The binder covers a largely hydrophobic patch of β-strands, bordered by loops, on a clan AA aspartic protease from Planctomycetota. It is a 121-residue nanobody (VHH), numbered here sequentially along the chain, as is the target. None of these nanobodies has been made or assayed, so all structures and binding effects are predictions.

Target sequence, possibly a single domain of the protein: MNGNVDDSNRALLEVGVRAKFRDDSASVIAWVDTAFDGHFVFSSKLIRDLELETLVETEAVLADGTKVTLETFVAYLDWFGELIPVQVVANEGKFPLLGTALLEKCKLTVDYVSKTVVVDSVG

Starting nanobody: EVQLVESGGGVVQPGGSLRLSCAASGLLIRFFVLYWYRQAAGIERELIASIRPDGTTNYVKSVKGRFTISRDNSENTMYLQMNSLRAEDTGLYYCATQADLFGVPVGEIFWGQGTLVTVSS

This is the structural model for those sequences.
Amino acid sequence: MNGNVDDSNRALLEVGVRAKFRDDSASVIAWVDTAFDGHFVFSSKLIRDLELETLVETEAVLADGTKVTLETFVAYLDWFGELIPVQVVANEGKFPLLGTALLEKCKLTVDYVSKTVVVDSVG
Amino acid sequence: EVQLVESGGGVVQPGGSLRLSCAASGLLIRFFVLYWYRQAAGIERELIASIRPDGTTNYVKSVKGRFTISRDNSENTMYLQMNSLRAEDTGLYYCATQADLFGVPVGEIFWGQGTLVTVSS
């Protein structure tokens, strides 16, 4: 799987995402975030546009002790020729994030000189 | 396209054994909860066994100790080993799958076509 580094130095991948297993996939450009340990973070607008279904509402405690409700959603990802179920966390962000849970058993290579991103499935 | 294909059904005497197989295509079973259902004539389809991606199994009382559900993720196939079969085990056996996210079954249930098991003298 190949992507690119953009002019803002974001490591980007284009992935196919669908709301239901039998749907057609929509293209989503995601920023690879190695500090995020989940699957995806999408904006609420993107979640509505994709018509994703709610998985679970969950309470979280921020570092300052504030309680918030985190909404999570179900999607299906075209990943190395297979369709896999994924969790999407809703958050008001400027850009979709792709986390390390999807990079297990993968080799991620980001070359900031050539502006290339390569993800290899290594088993 | 998702397909689940059962095999291994047949006619067997009471006390006998059968092994059912369910081969999946169009999905990876390692991300799915796997189910066996059975349906006797004139009765609603009933869940009899399940196995989660983490290997946790559950059985209804009528089959516990006699039936064993298992999965082979590398072959994308699940199994039901049926031992000490009884006349009341006669019915149509369905495999089914449902996606699993962090221990929560989600989305639609995919069904096989069924395989007939007849336990008779």

In the starting model, the nanobody's CDR3 lies across the strands. Its Leu101 sits among target Leu55, Val74, Pro85 and Val86, with binder Ala99, Phe102, Val104 and Val106 making neighbouring contacts. From CDR1, Leu28 meets target Glu82, and Phe31 covers target Ile84 and Pro85. Binder Val2, Leu27, Phe32 and Phe110 gather around Phe21 in a target loop, while binder Glu108 forms a salt bridge with the adjacent Arg22. This design is the initial lead, and each candidate is compared with the current lead.

The first candidate, Phe31→Met in CDR1, is predicted to bind far more weakly. The mutation exchanges a flat ring lying on target Ile84 and Pro85 for a flexible chain. No reliable pose emerges, but the result suggests that hydrophobicity alone is insufficient here.

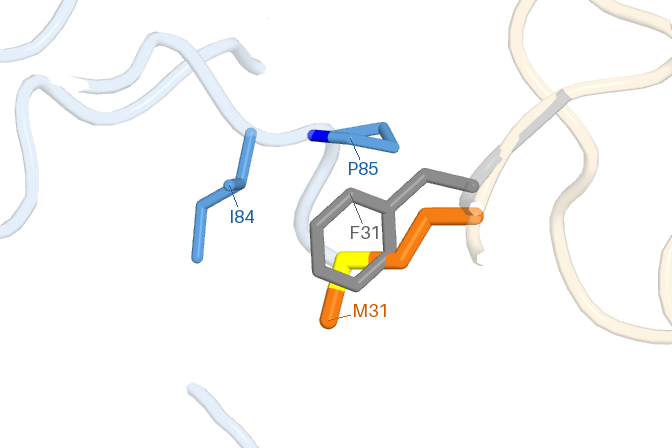
Phe31→Met beside target Ile84 and Pro85, with the old side chain gray, the new one orange and target residues blue. These views use one predicted model apiece and draw its polar contacts as dashes; the text counts only contacts that most of the models share.

With Phe110→His in CDR3, predicted binding is weaker. Phenylalanine rests against target Phe21 and Arg22. Histidine, whose placement is uncertain, retains a ring, but a smaller and more polar one that probably suits the target's phenyl group less well.

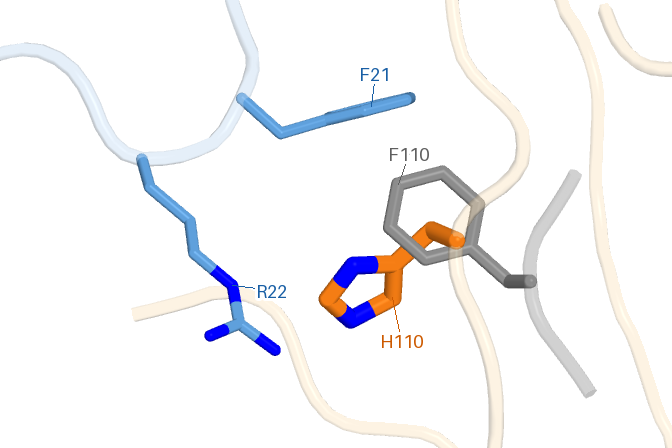
Phe110→His with target Phe21 and Arg22.

Asp100→Val in CDR3 makes predicted binding much weaker. The aspartate only grazes target Pro85, and the mutant complex is poorly defined, so direct contacts do not explain the loss. An effect on the shape of CDR3 is possible.

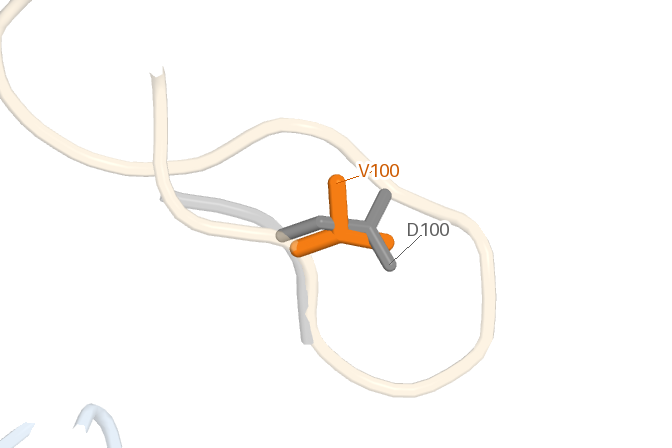
Asp100→Val, with no target residue near enough to be drawn.

The Phe31→Leu candidate is predicted to bind far more weakly. Leucine cannot be placed with confidence, but like methionine it is nonpolar and lacks a ring. Together they suggest that target Ile84 and Pro85 favor a broad aromatic face, a common partner for proline.

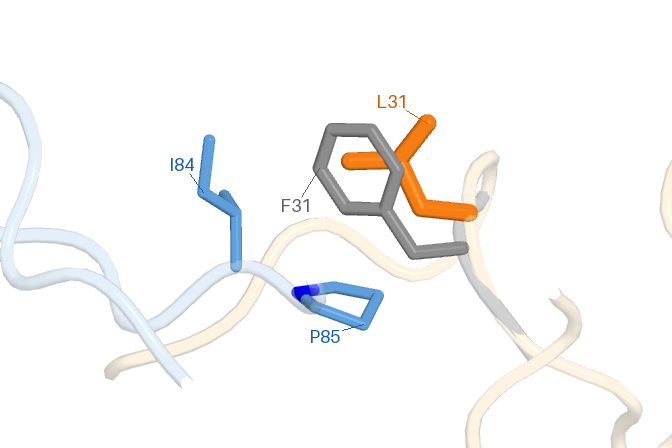
Phe31→Leu with target Ile84 and Pro85.

For Leu101→Ile, predicted binding is weaker. Leucine fits among target Leu55, Val74, Pro85 and Val86, whereas the isomer's contacts are unresolved. Since size is conserved, moving the branch closer to the backbone may spoil a shape-specific fit.

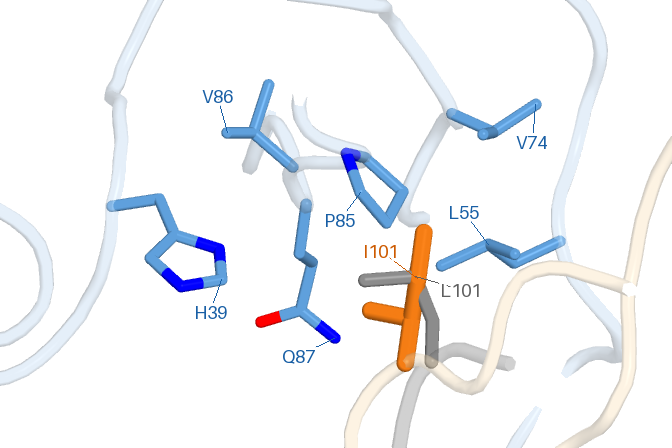
Leu101→Ile among target Leu55, Val74, Pro85 and Val86.

Val106→Trp in CDR3 is predicted to bind much more weakly. The valine makes a compact contact with target Val74. A bulky indole may not fit that space, although the model is too uncertain to establish a clash.

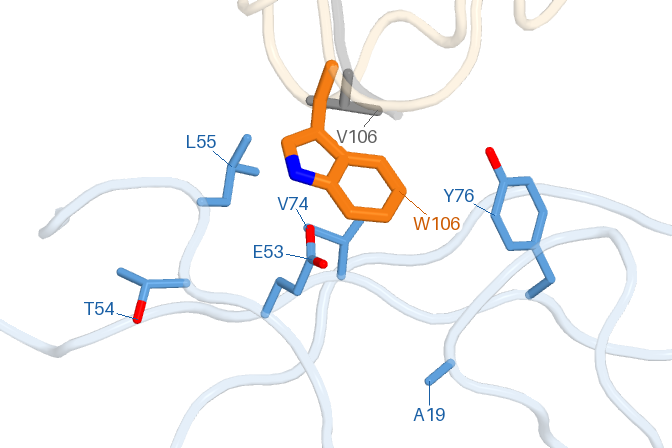
Val106→Trp near target Leu55, Val74 and Tyr76.

Predicted binding is weaker after Phe102→Gln in CDR3. The ring lies against target His39 and Gln87. Glutamine could in principle hydrogen-bond to either, but no dependable arrangement appears, and these polar residues may be better served by nonpolar packing.

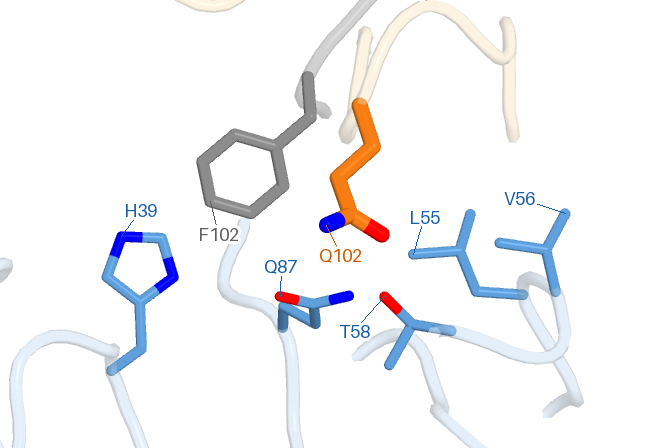
Phe102→Gln near target His39, Thr58 and Gln87.

The candidate carrying Val106→Leu is predicted to bind far more weakly. Its geometry is unsettled, yet it adds only one carbon to the side chain facing target Val74. Taken with tryptophan, this implies either little spare room or a need for valine's β-branched shape.

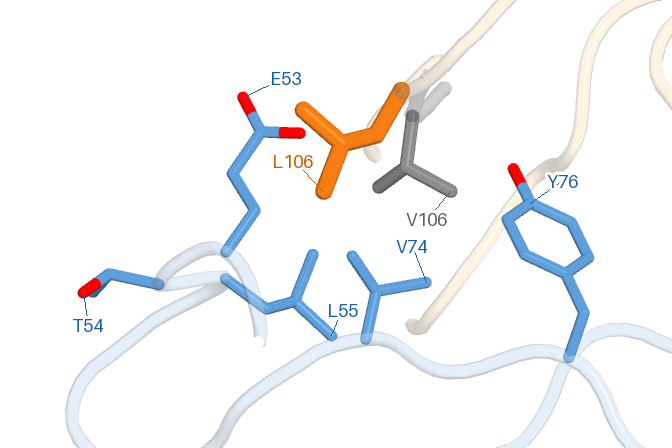
Val106→Leu near target Leu55, Val74 and Tyr76.

Val104→Asn in CDR3 gives much weaker predicted binding. Valine makes a hydrophobic contact with target Leu55. The mutant has no trustworthy pose, but an amide in that position would probably shed water without gaining a hydrogen bond from the leucine side chain.

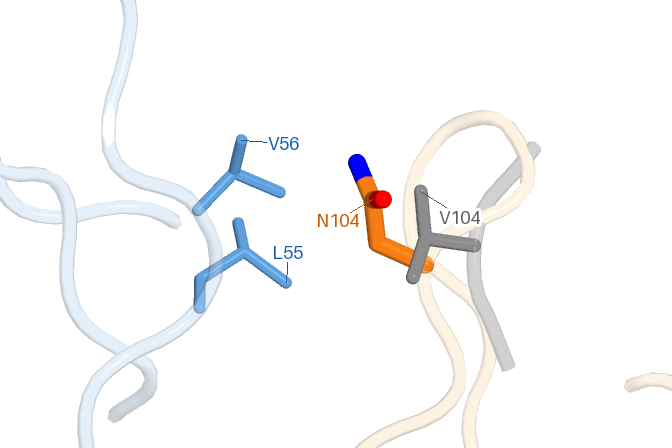
Val104→Asn laid onto the earlier design's pose, with target Leu55 and Val56.

With Gly26→Val in CDR1, the nanobody is predicted to bind more weakly. Glycine lies at the fringe of target Phe21 and valine's position is unclear, so the contacts offer no explanation. The loop may rely on glycine's backbone freedom.

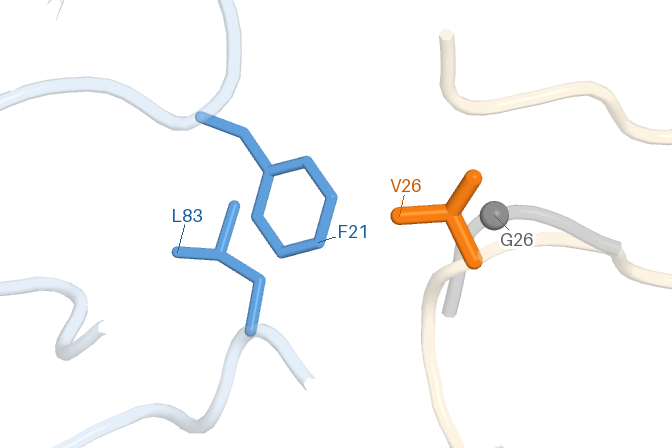
Gly26→Val with target Phe21 and Leu83.

Phe102→Thr is predicted to bind far more weakly. Nothing reliably modelled replaces the ring's contact with target His39 and Gln87. Threonine is polar like glutamine but shorter, so it may sacrifice reach as well as nonpolar surface.

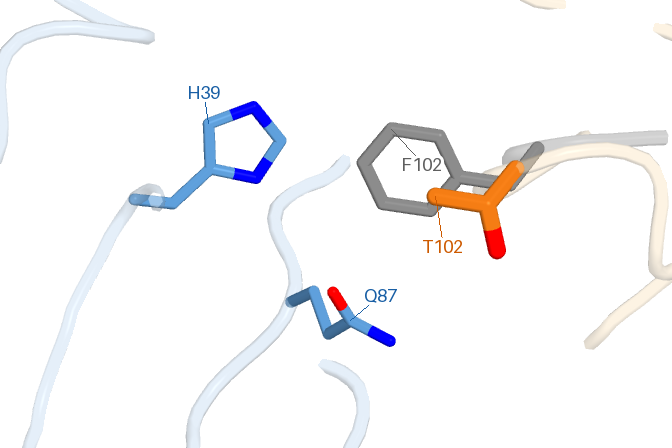
Phe102→Thr with target His39 and Gln87.

For Ala99→Leu in CDR3, predicted binding is much weaker. Alanine tucks its methyl group against target Tyr76 and Pro85. The larger leucine plausibly pushes the surfaces apart, though no convincing complex is available to confirm this.

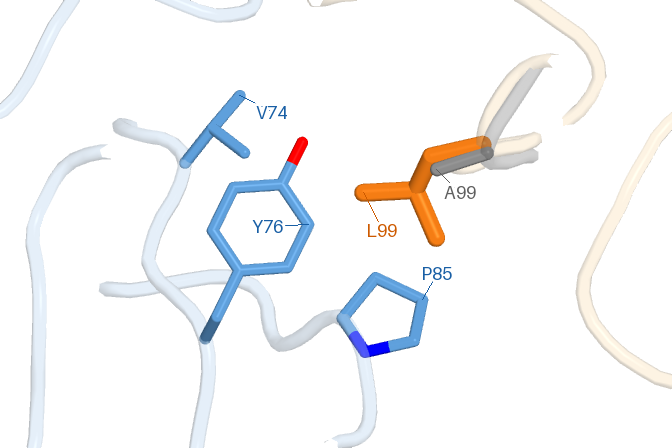
Ala99→Leu laid onto the earlier design's pose, with target Val74, Tyr76 and Pro85.

The Leu28→Tyr candidate is predicted to bind more tightly and becomes the current lead. Both side chains lie against target Glu82, so this CDR1 position acquires no new partner. Tyrosine's broad ring and polar tip may simply suit the surroundings of a glutamate better.

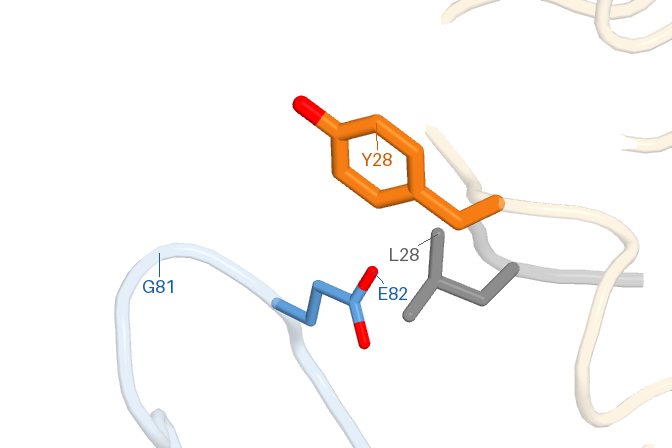
Leu28→Tyr with target Gly81 and Glu82.

On the Tyr28 background, Phe110→Gln makes predicted binding far weaker. The ring that meets target Phe21 and Arg22 is removed, and the new contacts are uncertain. Histidine's milder penalty, albeit on the earlier lead, is consistent with aromatic character mattering here.

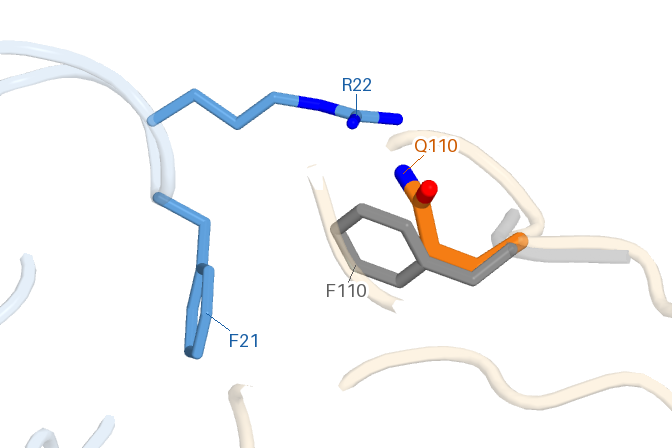
Phe110→Gln laid onto the earlier design's pose, with target Phe21 and Arg22.

With Phe102→Leu, predicted binding is stronger, and the mutation joins Tyr28 in the current lead. Leucine keeps the contact with target Gln87 but gives up that with His39, so added contacts at this position cannot explain the gain. Set against glutamine and threonine, it suggests a preference for a moderately sized hydrophobic group.

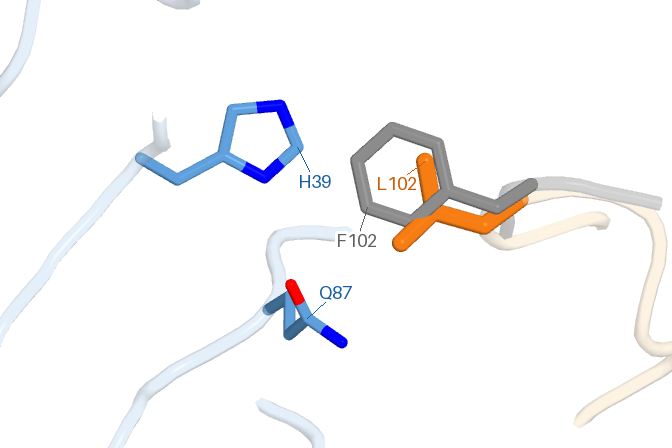
Phe102→Leu with target His39 and Gln87.

Leu101→Phe is predicted to bind much more weakly. In the current lead, this leucine touches target Gln87 as well as Leu55, Val74, Pro85 and Val86. Phenylalanine finds no well-defined placement, and its rigid ring is probably too large for the site.

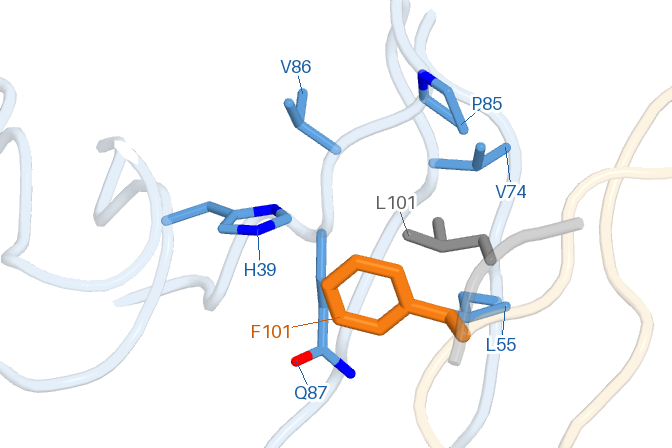
Leu101→Phe among target Leu55, Val74, Pro85, Val86 and Gln87.

After Leu101→Gly, predicted binding is far weaker. The resulting structure is uncertain, but deleting the side chain presumably leaves the same hydrophobic site empty and loosens CDR3. Smaller, larger and differently branched replacements thus all fall behind leucine.

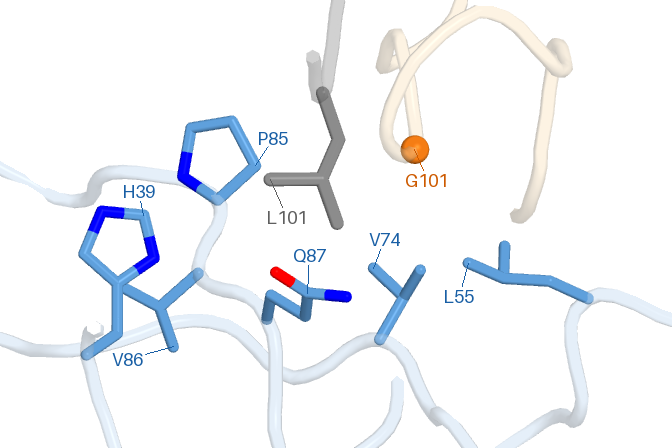
Leu101→Gly among target Leu55, Val74, Pro85, Val86 and Gln87.

The Phe31→Trp candidate is predicted to bind more tightly, and the mutation is retained. Tryptophan preserves the packing against target Ile84 and Pro85 and adds a hydrogen bond to target Glu82. The indole likely helps by combining the aromatic face that methionine and leucine lack with an NH donor that phenylalanine lacks.

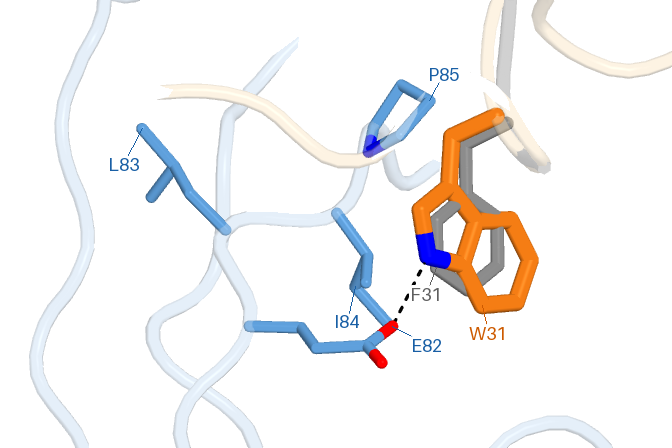
Phe31→Trp with target Glu82, Leu83, Ile84 and Pro85.

The best design of the series combines Leu28→Tyr, Phe31→Trp and Phe102→Leu, and is predicted to bind far more tightly than the starting nanobody. Its confidently modelled interface also includes a salt bridge between binder Arg30 and target Glu82, which cannot be assigned to any one mutation.

Final nanobody: EVQLVESGGGVVQPGGSLRLSCAASGLYIRWFVLYWYRQAAGIERELIASIRPDGTTNYVKSVKGRFTISRDNSENTMYLQMNSLRAEDTGLYYCATQADLLGVPVGEIFWGQGTLVTVSS

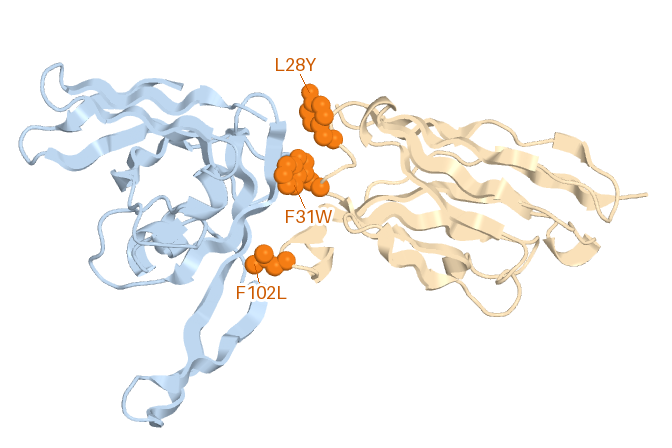
The whole final complex, with the target pale blue, the binder pale orange and the side chains that differ from the start as orange spheres.

Against this target, the predictions favor closely fitted nonpolar side chains in CDR3. Binder Leu101 fills the site formed by target Leu55, Val74, Pro85 and Val86, supported by a small alanine at 99, valines at 104 and 106, and a leucine at 102 against target Gln87. Aromatic residues are preferred on either side of this stretch: binder Phe110 against target Phe21 and Arg22, Trp31 over target Ile84 and Pro85 with a hydrogen bond to Glu82, and binder Tyr28 beside that same glutamate. The modelled salt bridges from binder Arg30 and Glu108 accompany this packing, although no candidate tests them.

The predictions disfavor polar replacements at binder positions 102, 104 and 110, extra bulk at 99 and 106, loss of the ring at 31, and changes of size or branching at 101. They also argue against valine in place of binder Gly26 or Asp100, even though these residues make little contact with the target.